# Mutations in a minibinder against a phage-related protein

The target was a phage-related protein from Enterobacterales, or possibly one domain of it. Its site consisted mainly of strands and adjoining loops, with hydrophobic side chains among acidic ones.

Target sequence: MRMSGGYSFTIAPQGFIKKASPIININSDGSFITNDESEGATVTRVAQGEYFIEGVLGFNSDAGWGGVDGGIEIPLDVNKQPLIWVDSEVMEDGSILVRTYHRTHPNAPKFARNDIDGYKDGDPIDIPDGRFISVRVQMPEQSIYNVRMREMEEAQKAEEECRQKEEENQDINSAPEIDN

Starting 73-residue binder: QPPYFSFGPSRLSPKQKYRRHKRLKKYLIKRFGVKPDSEMGRLLQEFMEYIKQGDDENAARAMNRFLRIAEAQ

Backbone model:
């Protein structure tokens, strides 16, 4: 049974449930940071403005604002204007190709137009230096994180069942029947 | 000079990495028109062999050399 949204969670010590989406942050040079939920995913910068994501099953567009932004959060300038255009393609195996392009704002004041020598709006360009894109992904059932969480849940259930059986056995032994 | 390919922290076994990177290899062959008996083809084969051996550093070097040749075309 496939889980929509792709979330995994752990019960926190405070007694409430926290969920974290699998997320990959991709830097200009193709280096990347995963969270625990996306552990096992990798990224390769294959060319200028082209980032190939492996170990995922496409976007997680169902969570939060995912349906609005399609699962990619792009960097903004100080005036909240997008710095790049992005395009994506999901491969047959769920791998994701993200392409990034230069983005200008010709109707903005000159200081906020994001003009860069040698680049026109729509030219391939890397993610801006010092910035990143954030990609929400779906992880396979056999990801490192999902396997670990399933094993922990199974161990918890087995321990609980064992404790319950011990309690039942003690109750049986505590009040022997006496006749005659 | 920015790196084109880098490994982040990973707990995948060499076998898991090998199966994973088959799609990347397939994409690169198509993206750059790689012929099997070319230098670029040999570098991809070398990359996959280093992945199988668990030699992430030499795998990264092979892939980065591949990508530099691709950029020069």

All structures and outcomes described here were computed, and none came from a binding measurement.

In the starting model, helix 1 of the binder lay across target Val46, Glu50, Phe52 and Glu54, with further contacts from the binder's N-terminal loop and helix 3. Each step mutated the incumbent, the best design so far, and was compared with it.

## Step 1: L24M

With L24M, in helix 1, predicted binding was much stronger, and the variant became the incumbent. Binder Leu24 had rested against target Phe52 and Glu54; methionine kept both contacts and also reached target Thr44, suggesting a benefit from its longer, flexible side chain. Some neighboring contacts disappeared, including the salt bridge from binder Arg23 to target Asp93.

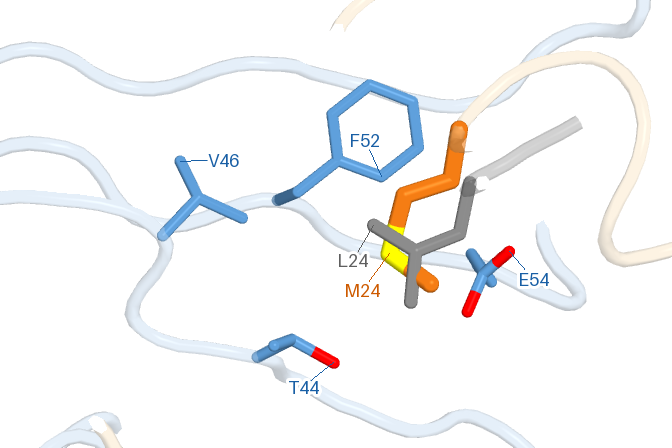
L24M beside target Thr44, Val46, Phe52 and Glu54, with the old side chain in gray, the new in orange and target residues in blue. Each close-up shows one of several predicted models, with close polar atoms joined by dashes; some don't hold up in repeat predictions, and the text doesn't count them.

## Step 2: R20V, Y27E and L28Y

The helix 1 mutations R20V, Y27E and L28Y together ranked far lower. Binder Arg20 had hydrogen-bonded to the backbone of target Gly40, and binder Leu28 had touched target Val46. Binder Tyr27 had hydrogen-bonded to target Glu50 while lying against target Phe52 and Leu97. The variant could not be placed reliably. Lost hydrogen bonds, repulsion from target Glu50 and crowding were all plausible causes.

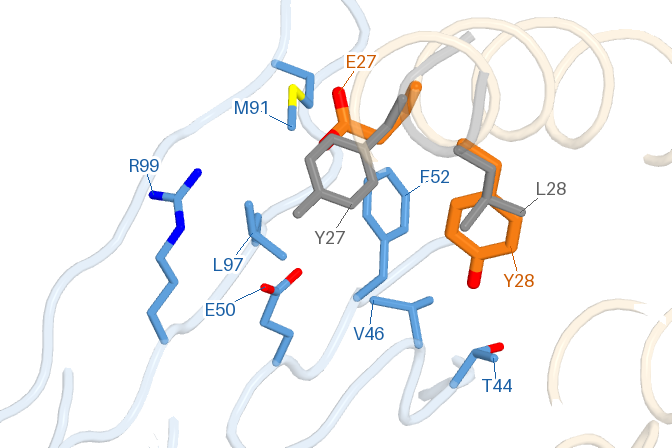
Y27E and L28Y overlaid on the incumbent's pose, near target Val46, Glu50, Phe52 and Leu97.

## Step 3: R31G

The R31G variant was predicted to bind far worse. Binder Arg31, in helix 1, had formed a salt bridge with target Glu50, and its replacement left the binding mode uncertain. Glycine cannot pair with a carboxylate and may also have destabilized the helix.

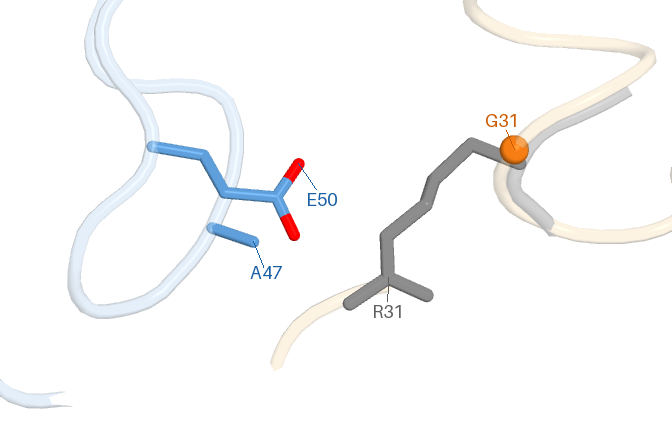
R31G overlaid on the incumbent's pose, near target Ala47 and Glu50.

## Step 4: R23T, M24L and G54N

Combining R23T, M24L and G54N gave a design that ranked higher, and all three were carried forward. Binder Thr23 kept arginine's contacts with target Met91 and Asp93, but exchanged a salt bridge to target Glu92 for a hydrogen bond to target Asp93. The restored binder Leu24 gave up target Thr44, while binder loop position 54 had no persistent contact before or after. A small hydroxyl-bearing residue may have suited this acidic edge, although its effect was not isolated.

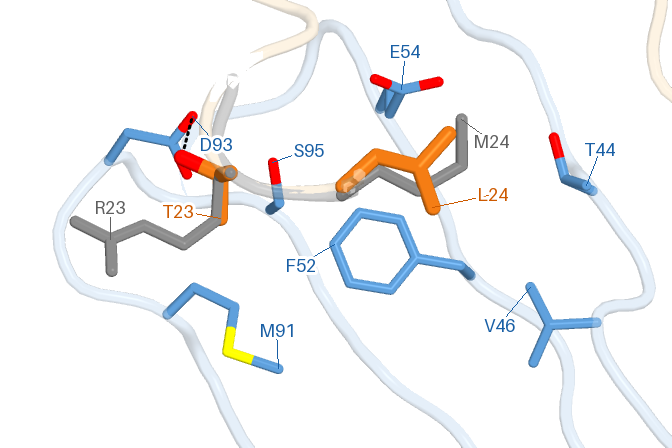
R23T and M24L with target Thr44, Phe52, Glu54, Met91 and Asp93.

## Step 5: F5H and L67V

F5H with L67V made predicted binding much weaker. In the binder's N-terminal loop, Phe5 had leaned on target Thr44, whereas the more polar histidine found no lasting partner. In helix 3, binder Val67 still touched target Val46, as leucine had. Reduced hydrophobic burial at either position may have outweighed a new salt bridge from binder Glu71 to target Arg45.

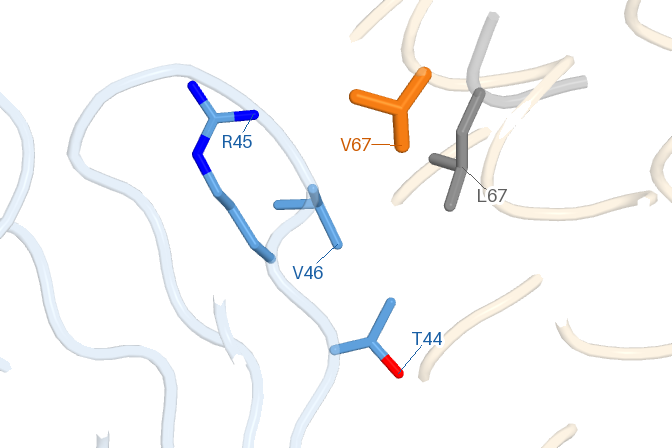
L67V with target Thr44, Arg45 and Val46.

## Step 6: Q1Y and H21N

The pair Q1Y and H21N ranked far worse. Binder Gln1 had touched target Asp29 and hydrogen-bonded to target Asp129; tyrosine maintained neither interaction. In helix 1, binder His21 had hydrogen-bonded to target Glu54, which the shorter asparagine only grazed. Either loss could have been responsible.

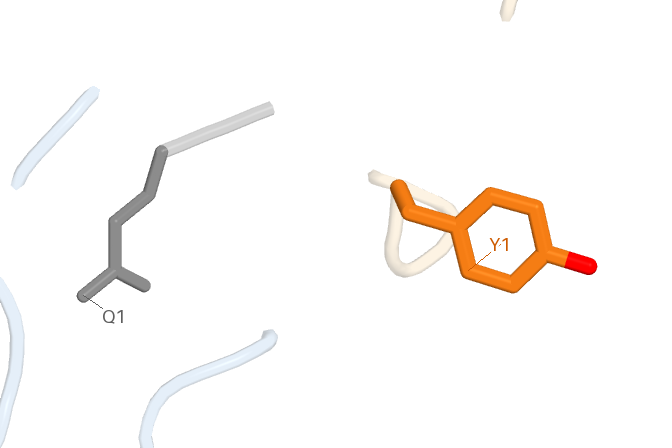
Q1Y with the old binder overlaid on the new pose and no target residue near enough to draw.

## Step 7: R20M

R20M alone was predicted to bind much worse. In the incumbent, binder Arg20 hydrogen-bonded to target Thr42 and to the backbone of target Gly40 and Glu54, and lay against target Glu54 and Gly55. No dependable pose emerged with methionine. Its side chain is long but donates no hydrogen bonds, which suggested that arginine's polar tip mattered.

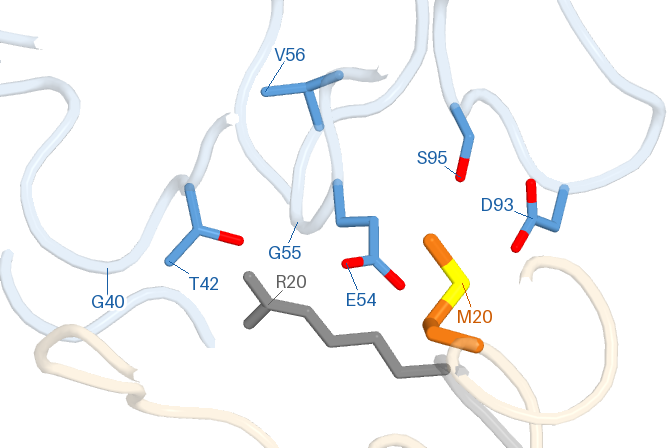
R20M overlaid on the incumbent's pose, near target Gly40, Thr42, Glu54 and Gly55.

## Step 8: R20K and R31N

When R20K was combined with R31N, the design ranked far lower. Its placement on the target was unresolved. Lysine preserved the charge of binder Arg20 but lacked its branched array of donors, and neutral asparagine could not reproduce the salt bridge from binder Arg31 to target Glu50. The two effects could not be separated.

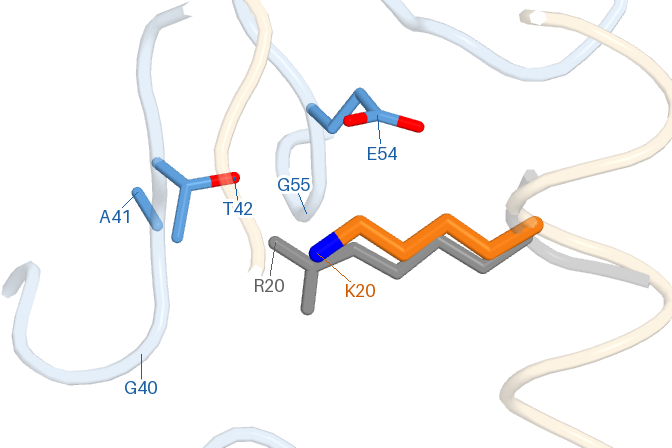
R20K overlaid on the incumbent's pose, near target Gly40, Thr42, Glu54 and Gly55.

## Step 9: R20Q

Predicted binding was far weaker after R20Q. The binder shifted, and its Gln20 held no consistent contact with the target. Glutamine can donate hydrogen bonds, but it is uncharged and was perhaps too short to bridge target Gly40, Thr42 and Glu54 as arginine had.

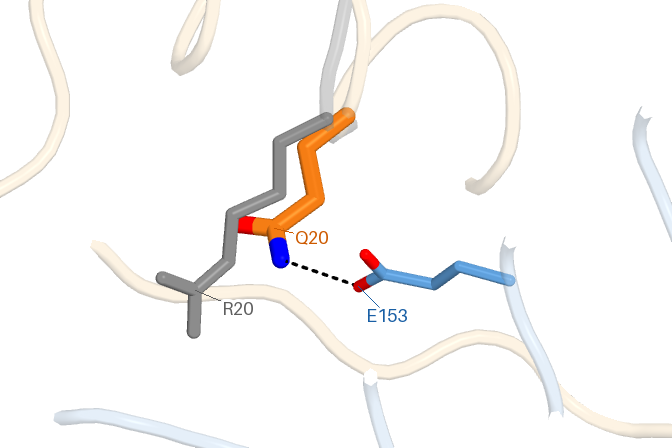
R20Q with the old binder overlaid on the new pose, near target Glu153.

## Step 10: Q1S and S6H

Q1S and S6H, both in the N-terminal loop, together ranked lower. Binder Ser1 stayed against target Asp29 and made a backbone hydrogen bond with target Arg45, but glutamine's bond to target Asp129 was gone. Binder His6 settled against target Ser31 and Phe32, where serine had only brushed target Phe32 and Thr42. These mixed changes did not clearly explain the decline.

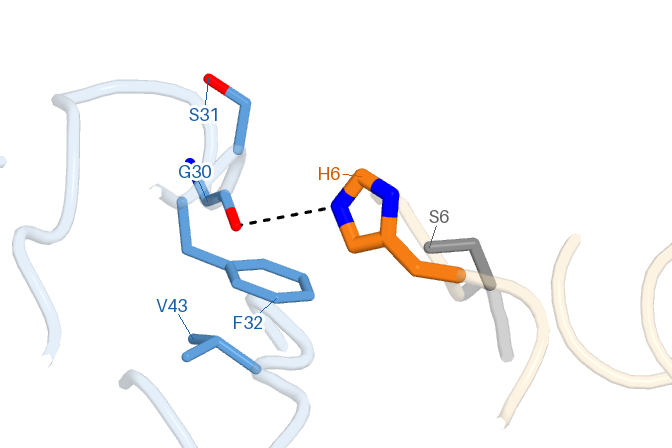
S6H with target Gly30, Ser31, Phe32 and Val43.

## Step 11: T23Y

T23Y, in helix 1, ranked much worse. Binder Thr23 had fitted against target Met91 and hydrogen-bonded to target Asp93, whereas the variant yielded no trustworthy arrangement. Since the long but flexible arginine had been accommodated here earlier, the ring's rigid bulk was a plausible obstacle.

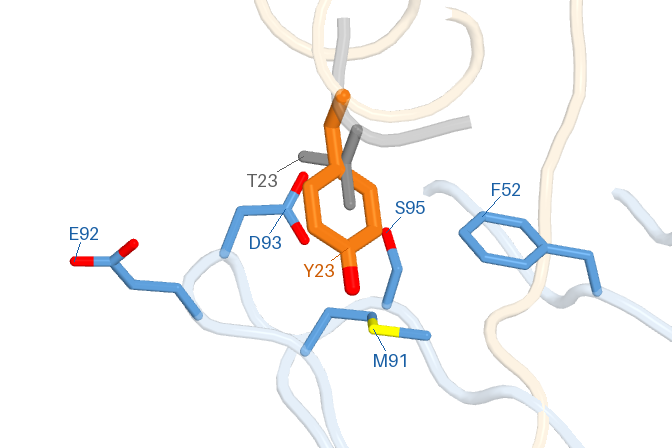
T23Y overlaid on the incumbent's pose, near target Phe52, Met91, Glu92 and Asp93.

## Step 12: F7P and K15E

The design carrying F7P and K15E was predicted to bind better and became the incumbent. Binder Pro7, like phenylalanine, only skimmed target Thr42, and binder position 15 in helix 1 had no stable contact in either form. Nearby, binder Ser6 gained packing against target Phe32 and binder Pro9 against target Gly40, while binder Phe5 left target Thr44. Proline may have restrained the loop favorably, but the charge reversal could also have contributed.

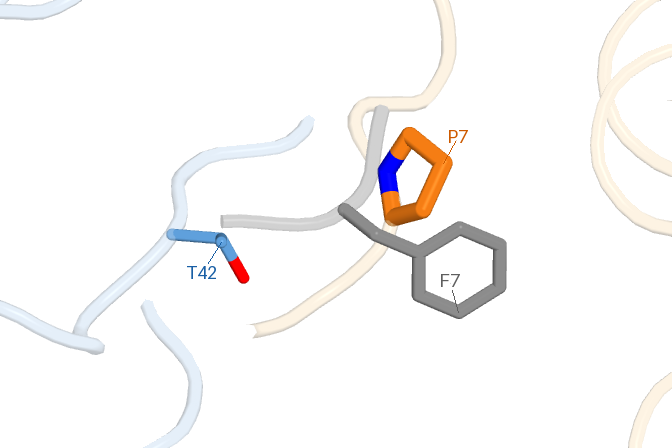
F7P with target Thr42.

## Step 13: P3Y and R20Y

P3Y together with R20Y weakened predicted binding. Binder Tyr3 lost the loop contacts that proline had made with target Asp29 and Ser31. Binder Tyr20 still lay against target Glu54 and Gly55, but without arginine's hydrogen bonds, so packing may have been only a partial substitute. Elsewhere, binder Arg11 gained a salt bridge to target Glu39, and binder Ser6 left target Phe32.

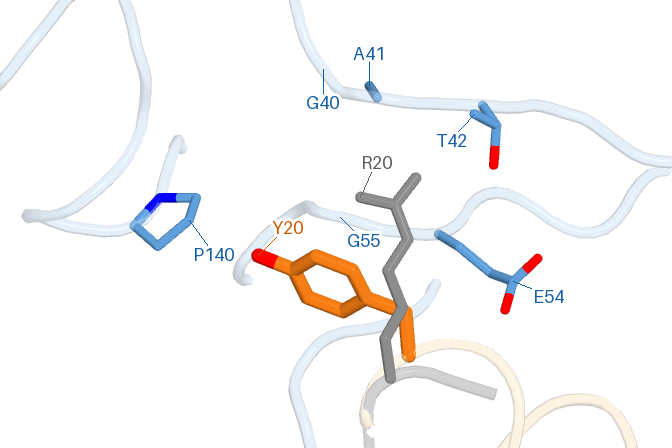
R20Y with target Gly40, Thr42, Glu54 and Gly55.

## Step 14: L28V

L28V, in helix 1, ranked about the same and was not retained. Binder Leu28 had sat against target Val46, which the shorter valine scarcely reached. Binder Tyr4 gained a backbone-to-backbone hydrogen bond with target Arg45, and binder Phe5 returned to target Thr44, possibly offsetting the loss.

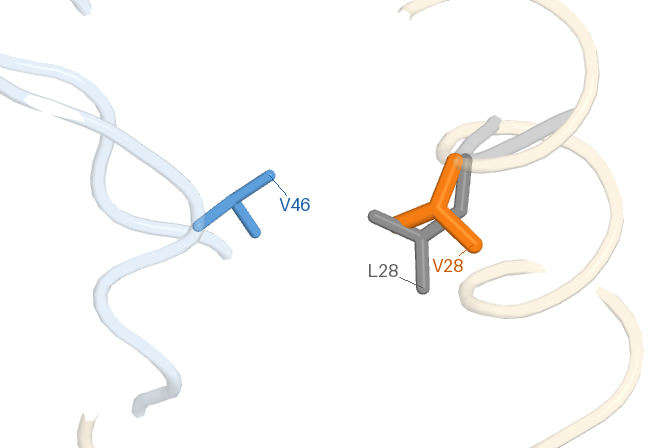
L28V with target Val46.

## Step 15: Y4S

Y4S left predicted binding essentially unchanged, so the incumbent stood. In the N-terminal loop, binder Tyr4 had made only glancing contact with target Thr44 and Arg45. The small, polar serine hydrogen-bonded to the backbone of target Asp29 and Arg45, and binder Phe5 regained target Thr44. Why these additions brought no advantage was unclear.

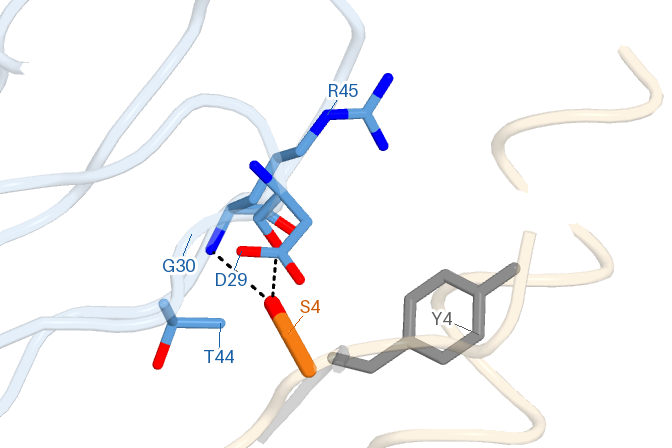
Y4S with target Asp29, Gly30, Thr44 and Arg45.

## The final design

The best design came from step 12 and differed from the start by F7P, K15E, R23T and G54N. It ranked far higher than the start, and its interface was predicted with confidence.

Final sequence: QPPYFSPGPSRLSPEQKYRRHKTLKKYLIKRFGVKPDSEMGRLLQEFMEYIKQNDDENAARAMNRFLRIAEAQ

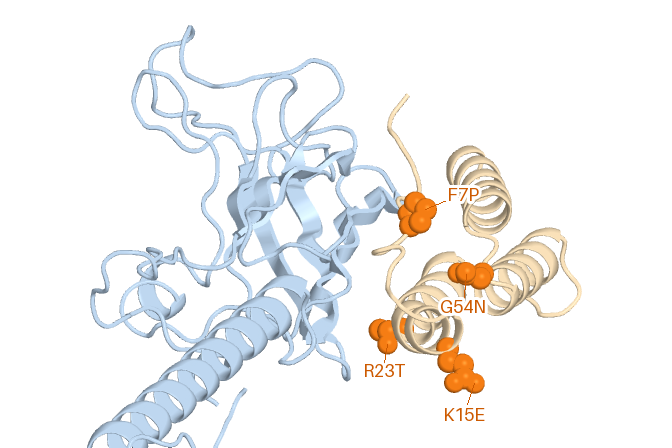
The final complex, with the target in pale blue, the binder in pale orange and side chains that differ from the start as orange spheres.

## What the target wanted from a binder

The predictions favored a helix combining hydrophobic packing with hydrogen-bond donors. Arginine was preferred at binder position 20, where it reached the target backbone and target Thr42, and at binder position 31, opposite target Glu50. Binder position 23 favored threonine over tyrosine beside target Asp93. Binder His21 and Tyr27 bonded to target Glu54 and Glu50, respectively, although neither was mutated alone.

Over target Phe52, binder position 24 suited an unbranched or branched hydrophobic residue: methionine ranked far higher in the only isolated comparison, yet the final design carried leucine. Binder Leu28 and Leu67 covered target Val46, with valine tolerated at position 28. The binder's N-terminal loop accepted serine at position 4 and proline at position 7, but extra contacts along it did not reliably strengthen predicted binding.

The predictions most clearly disfavored replacing binder Arg20, putting glycine at binder position 31 and introducing a bulky ring at binder position 23.